# Redesigning a nanobody against a Lactobacillus PRD domain

The target is a PRD domain-containing protein from Lactobacillus gigeriorum.

Target sequence: MVLLLSKNAKDLLEKIHDSSLYLKVISFVQGLIDKNQLEPTEIQEKVLVNHLIEMVGRAKNGTALEEVDPVIFSNVSNSSLELADKVVKYIEKNIGKLSESEKYVLSIHFENMIIN

Starting nanobody, numbered sequentially rather than by an antibody scheme: QVQLQESGGGLVQPGGSLRLSCAASGSIFFILTMGWYRQDPGKGRELVALIYIFGRPYYAGSVKGRFTISRDNAKNTVYLEMSSLKPEDTAVYYCNALAYLKGLSLGGFWGQGTQVTVSS

A model of the two together, with the target as the first chain:
């Protein structure tokens, strides 16, 4: 059974006044997961939802993701980077700019799903 | 905040073995990756081994087949089993973690390093 990111988001979004942009990004990412036949575990979905909520918040507020050592990303596959790039571009088109590191950090979430 | 505590470094002869440990403590929600890097004086840090918490390990070519990375999720601890050690493995070994804090913010953390010396 495919788990739904939106169900994992309920508790985290209850405290957000206007969650519509968050849900749009979560739905977009669910579409990528489905289209690419990824099978995240329940824990992987919860971690990804937490990360997406933070990404949307940073894009809305114009804040930058903390710098992370680029060596961490040296073994991330091109397919994971491409998925992350699509999400970053969707957020930048619809919400606001994100720092370069957002693609790389998000890609680890997709890499963990592919390796499953 | 998160602290990484390395242990297990030391002096060994060529062909010997060591086991490095790195325990993460603090206000941790979830650890996404842990790994080991090493640094020779005057050079940058190079990846030795990396483990995604839900995925398979990755190794640098120079250590593949000789080193094994593993983790204990209950202890938030990563291990590096080093065998068939060579003088070229001499370096300071640093633990690294990419983790979500309990406030849901993401951070990268480094240990203080542990010296491994392979010499006769």
């Amino acid at each position: 059974m495919v788990l739904l990111l939106s169900k994992n988001a309920k508790d985290l979004l209850e405290k957000i006044h206007d969650s519509s942009l968050y849900l749009k990004v979560i739905s977009f990412v669910q579409g990528l997961i489905d289209k690419n036949q990824l099978e995240p575990t329940e824990i992987q979905e919860k971690v990804l939802v937490n990360h997406l909520i933070e990404m949307v918040g940073r894009a809305k507020n114009g804040t930058a993701l903390e710098e992370v050592d680029p060596v961490i990303f040296s073994n991330v596959s091109n397919s994971s980077l491409e998925l992350a790039d699509k999400v970053v571009k969707y957020i930048e088109k619809n919400i606001g700019k994100l720092s370069e590191s957002e693609k790389y950090v998000l890609s680890i979430h997709f890499e963990n799903m592919i390796i499953n | 905040q998160v602290q990484l505590q390395e242990s297990g470094g030391g002096l060994v002869q060529p062909g010997g073995s060591l086991r490095l440990s790195c325990a993460a403590s603090g206000s941790i929600f979830f650890i996404l990756t842990m790994g080991w890097y090493r640094q020779d004086p005057g050079k940058g840090r190079e990846l030795v081994a990396l483990i995604y918490i839900f995925g398979r390990p990755y190794y640098a070519g120079s250590v593949k087949g000789r080193f094994t990375i593993s983790r204990d999720n209950a202890k938030n601890t990563v291990y590096l089993e080093m065998s068939s050690l060579k003088p070229e493995d001499t370096a300071v070994y640093y633990c690294n973690a990419l983790a979500y804090l309990k406030g849901l913010s993401l951070g990268g953390f480094w240990g203080q390093g542990t010296q491994v010396t392979v010499s006769s």

All structures here are model-generated, and the binding effects are predicted from them rather than measured.

Round 1. Replacing Y58->I in the binder's CDR2 leaves predicted binding about the same. Tyrosine and isoleucine both rest against target N75, so this contact does not appear to need an aromatic ring. The starting design remains the reference, the best design so far, on which each new replacement is made and judged.

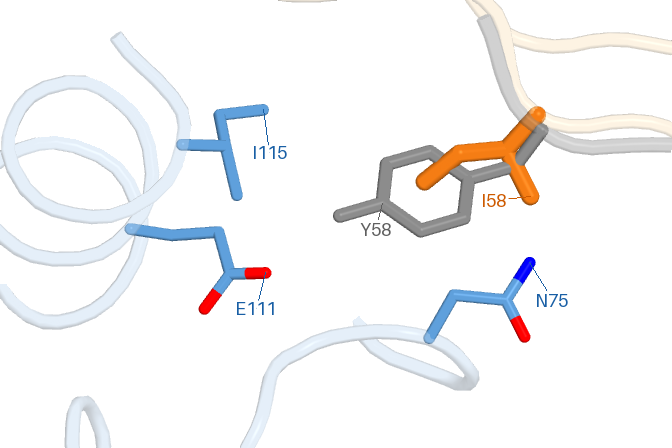
Y58->I near target N75, E111 and I115, with the old side chain gray, the new one orange and target residues blue. Throughout, dashed lines are the polar contacts of just the one model drawn; only those that persist from model to model count as bonds in the text.

Round 2. With L32->W in CDR1, the nanobody underperforms in silico. Leucine nestles against target I108 and H109, whereas the tryptophan variant cannot be placed reliably on the target. The double ring may be too large for that space, and leucine stays.

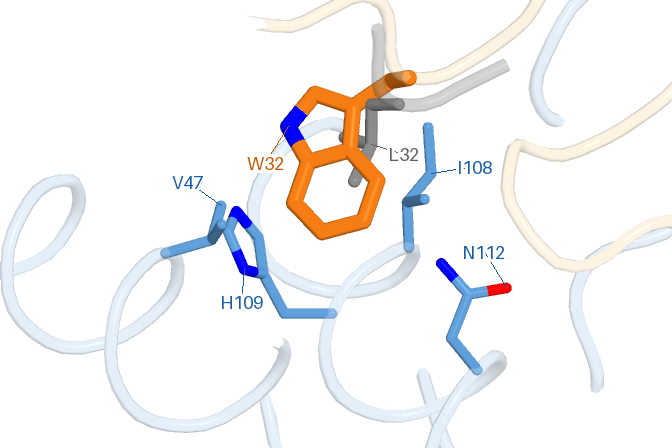
L32->W with target V47, I108, H109 and N112.

Round 3. The replacement I53->G in CDR2 outperforms the reference in silico. Isoleucine has no consistent target contact, but glycine hydrogen-bonds to target N112 through its backbone, as binder L32 now does too. Removing the side chain probably lets both loops approach N112. Elsewhere, binder W110 gains target V71, while binder Y100 and L106 lose packing against H51 and V105, respectively. The G53 design becomes the reference.

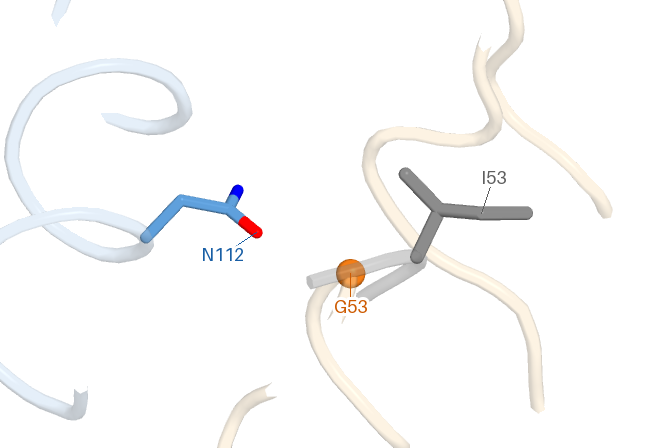
I53->G beside target N112.

Round 4. For F30->L in CDR1, the predicted effect is neutral. Leucine covers the same hydrophobic target residues as phenylalanine, I43 and V47, suggesting that either nonpolar shape serves. Binder R56 gains a salt bridge to target E111, and binder Y52 loses contact with I115. The reference keeps F30.

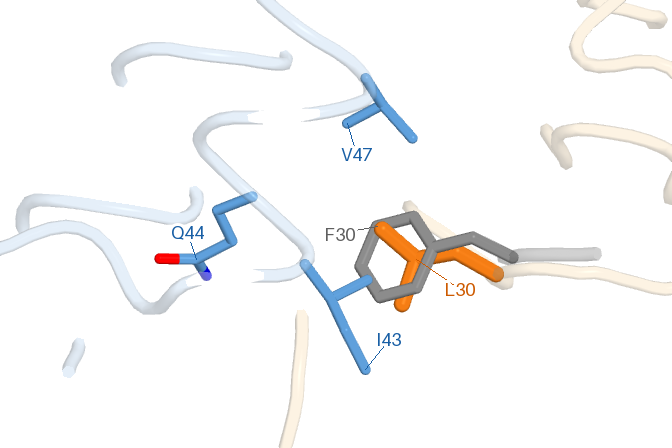
F30->L with target I43, Q44 and V47.

Round 5. G55->S in CDR2 makes little computed difference. Glycine only grazes target I115, and serine only grazes I115 and N112, while binder Y52 loses its packing against N112. The added hydroxyl finds no firm partner, and it is not carried forward.

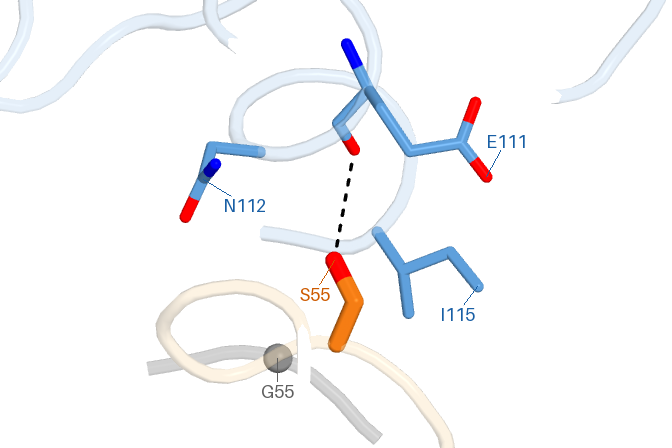
G55->S near target E111, N112 and I115.

Round 6. At the same position, G55->M is predicted to bind about as well as the reference. Methionine trades glycine's faint contact for no lasting one. Binder L98, Y100 and L106 gain packing, but binder L32 loses its hydrogen bond to target N112, and binder L47 and Y52 lose contacts too. These shifts may cancel out, and G55 stays.

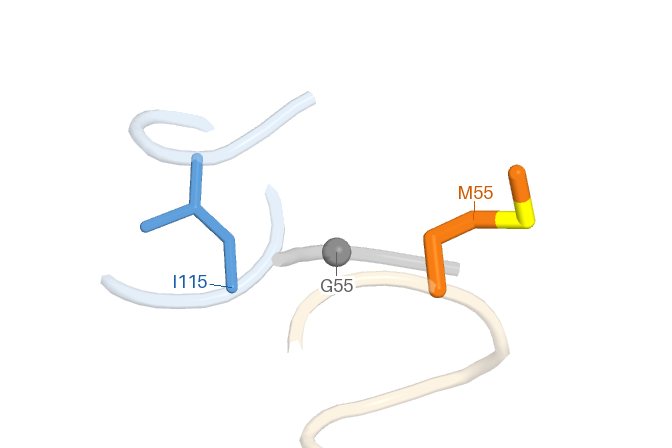
G55->M beside target I115.

Round 7. Y52->R in CDR2 roughly matches the reference in silico. Tyrosine hydrogen-bonds to target N75 and lies against E111, N112 and I115. Arginine gives up that packing but keeps the N75 bond and reaches the backbone of target I72. Binder G53 loses its bond to N112, while binder Y100 and L106 regain packing. The exchange looks even, so Y52 remains.

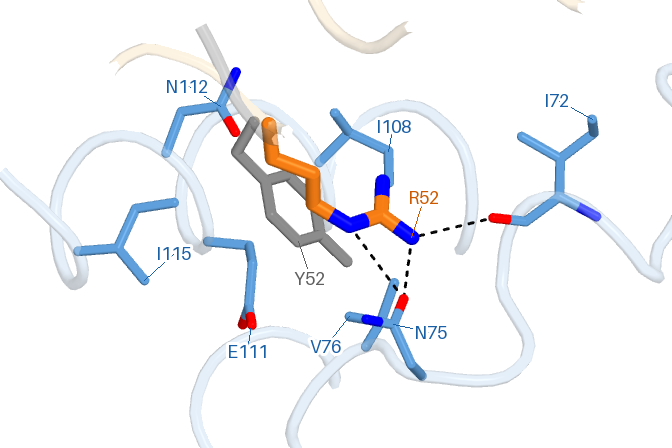
Y52->R among target I72, N75, E111, N112 and I115.

Round 8. The predicted effect of G53->D is strongly negative. Where glycine bonds to target N112 through its backbone, aspartate leaves the complex without a dependable model. A side chain probably obstructs this close approach, and burying a charge could add to the cost. Glycine is retained.

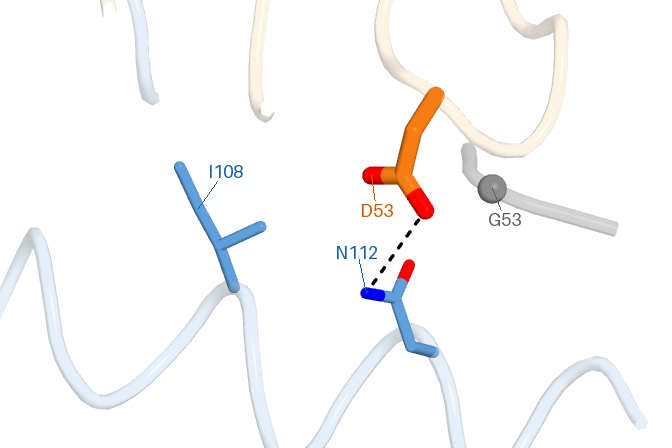
G53->D with target I108 and N112.

Round 9. With Y52->N, the nanobody is predicted to bind far worse. No trustworthy arrangement emerges, so the new contacts are unknown. Asparagine can form hydrogen bonds, but it may be too short to reach target N75 as tyrosine and arginine do. The reference is unchanged.

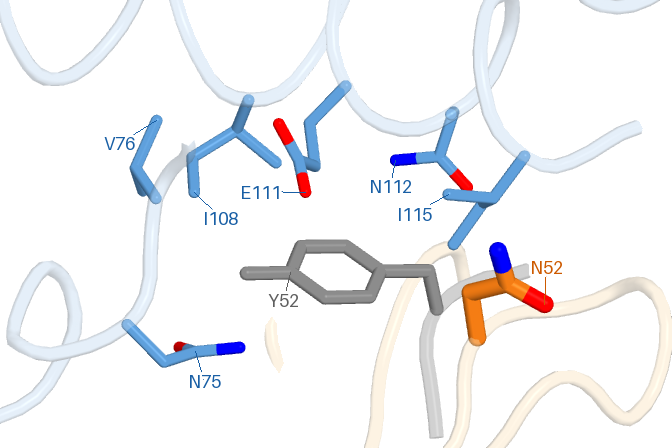
Y52->N laid onto the earlier design's pose, near target N75, E111, N112 and I115.

Round 10. Y58->T has essentially no predicted effect. Threonine preserves the contact with target N75 and adds a hydrogen bond to it, but binder Y52, L98 and W110 lose packing against N112, I108 and V71, respectively. Those losses may offset the new bond, and Y58 stays.

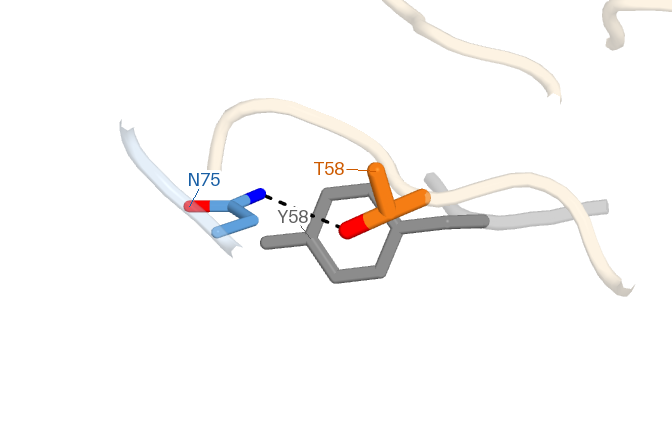
Y58->T beside target N75.

Round 11. In CDR3, Y100->N underperforms in silico by a wide margin. Tyrosine presses against target V47 and H109 and hydrogen-bonds to H51 and H109. The variant's placement is uncertain, but asparagine plausibly lacks both the surface and the reach for that combination. Y100 is kept.

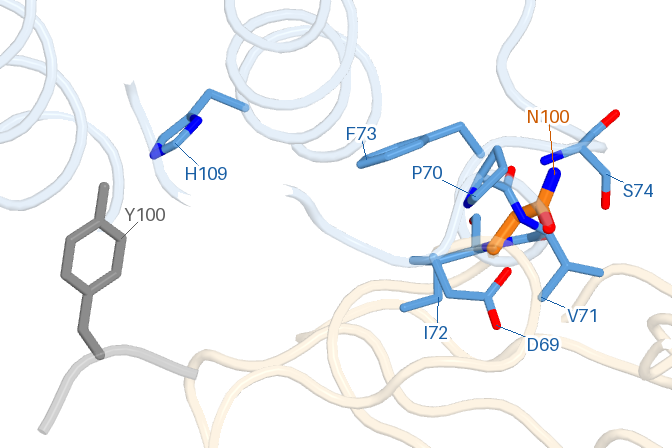
Y100->N laid onto the earlier design's pose, with target D69 through S74 and H109.

Round 12. Y52->F is predicted to bind far worse and is dropped. The variant yields no reliable binding geometry, although it lacks only tyrosine's hydroxyl. Taken with the arginine and asparagine results, this suggests that reaching target N75 with a hydrogen bond matters more here than having a ring.

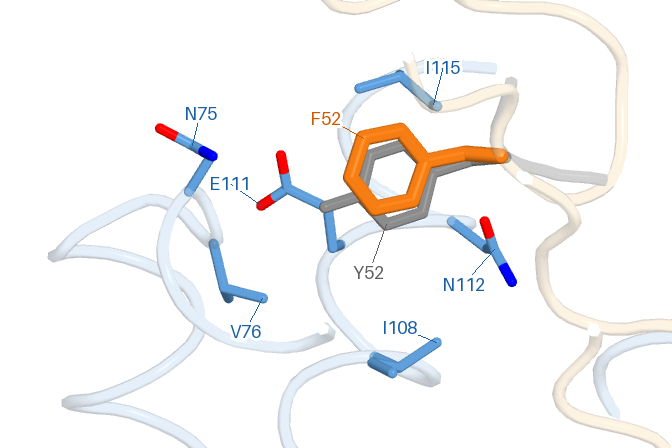
Y52->F among target N75, E111, N112 and I115.

Round 13. For T33->D in CDR1, the predicted effect is sharply negative. Threonine sits against target I108, which aspartate hardly brushes. Binder F54 gains contact with target Q44, and binder L47 loses N75. A short, negatively charged side chain is probably a poor neighbor for hydrophobic I108. The reference stands.

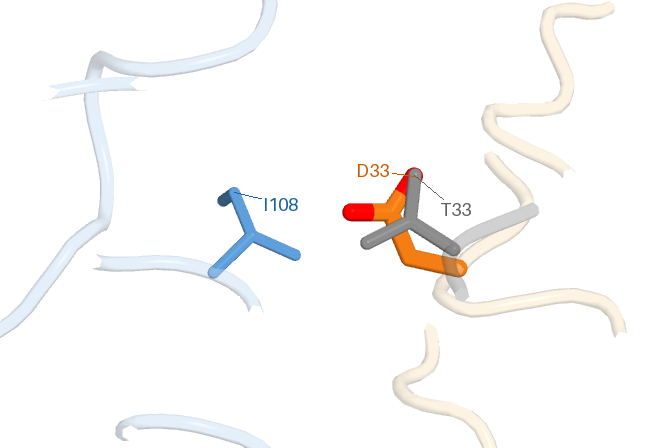
T33->D beside target I108.

Round 14. L32->Y heavily underperforms the reference in silico. Leucine fits against target I108 and H109 while its backbone bonds to N112, and the tyrosine variant has no convincing placement. As with tryptophan, a bulky aromatic group seems not to fit, so L32 remains.

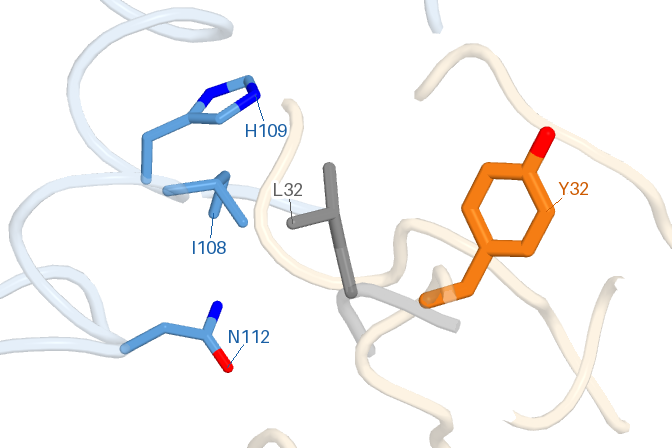
L32->Y laid onto the earlier design's pose, with target I108, H109 and N112.

Round 15. The G53->Y variant is predicted to bind worse. Tyrosine merely skims target N112, and the backbone hydrogen bonds from binder positions 53 and 32 to that residue disappear. Isoleucine, aspartate and tyrosine all trail glycine, supporting the idea that a side chain gets in the way here. G53 stays.

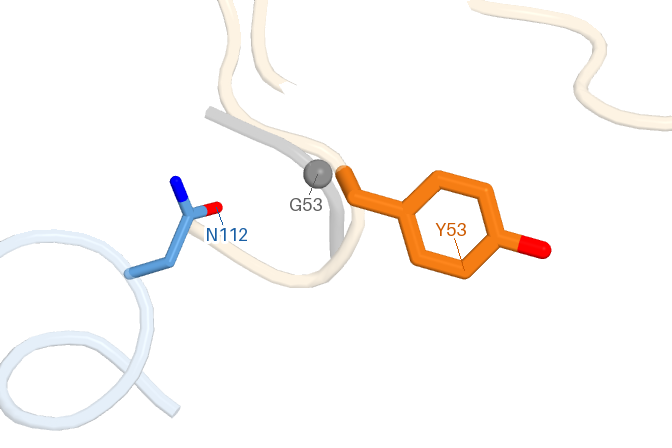
G53->Y beside target N112.

Round 16. T33->K has a positive predicted effect. Lysine keeps threonine's contact with target I108 and also lies along I72, hydrogen-bonding to its backbone. Its long hydrocarbon stem likely suits the isoleucines while its amine reaches a backbone carbonyl, a combination that neither threonine nor aspartate offers. K33 joins G53 in the new reference.

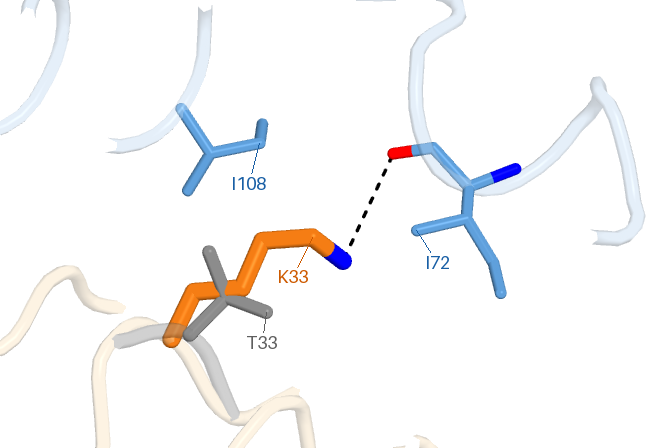
T33->K with target I72 and I108.

Round 17. F54->N in CDR2 outperforms the reference in silico. Phenylalanine makes only glancing contact with target T41, I43, Q44 and N116, whereas asparagine hydrogen-bonds to the backbone of N112 and I114. Binder R56 gains a salt bridge to target E111 and bonds to the backbone of E111 and I114, though binder Y52 loses I115. A small amide seems to suit these available backbone groups better than a loosely held ring. N54 is carried forward.

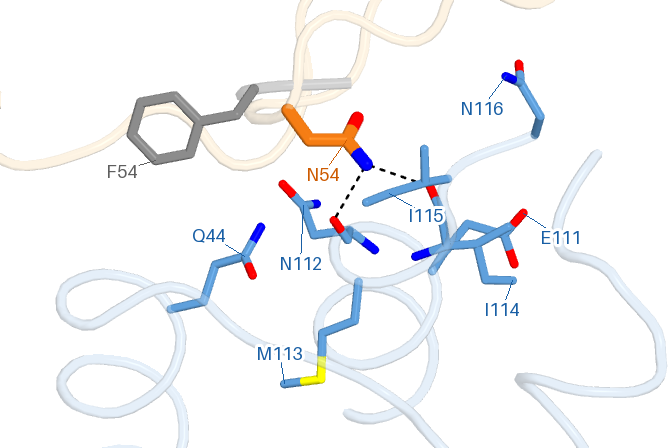
F54->N with target Q44 and E111 through N116.

The best design combines I53->G, T33->K and F54->N. It is predicted to bind far better than the starting nanobody, and its interface is modelled with confidence.

Final sequence: QVQLQESGGGLVQPGGSLRLSCAASGSIFFILKMGWYRQDPGKGRELVALIYGNGRPYYAGSVKGRFTISRDNAKNTVYLEMSSLKPEDTAVYYCNALAYLKGLSLGGFWGQGTQVTVSS

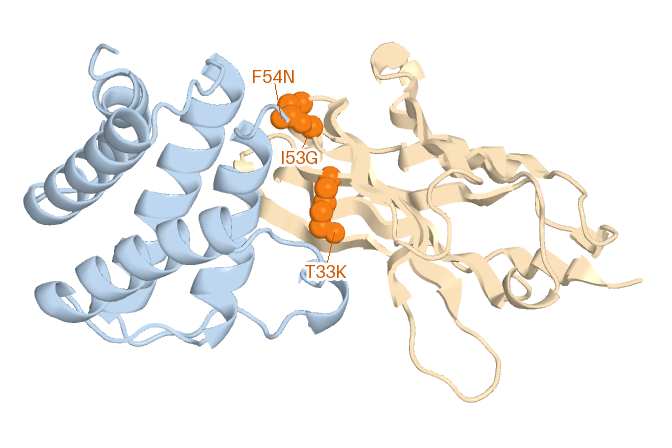
The final complex, with the target pale blue, the binder pale orange and side chains that differ from the start as orange spheres.

The predictions favor a binder that brings its backbone close to target N112 and surrounds it with polar partners. That means glycine at binder position 53, asparagine at 54 to bond with the target backbone, and, in the final model, R56 paired with target E111. Binder position 52 appears to need a side chain long enough to hydrogen-bond to target N75, such as tyrosine or arginine.

On the neighboring surfaces, they favor leucine at binder position 32 against target I108 and H109, lysine at 33 spanning I108 and I72, and tyrosine at 100 against V47 and H109. Binder positions 30, 55 and 58 tolerate the replacements tried, without a predicted gain. The choices to avoid in the binder are large aromatics at 32, aspartate at 33, phenylalanine or asparagine at 52, an added side chain at 53, and shortening Y100 to asparagine.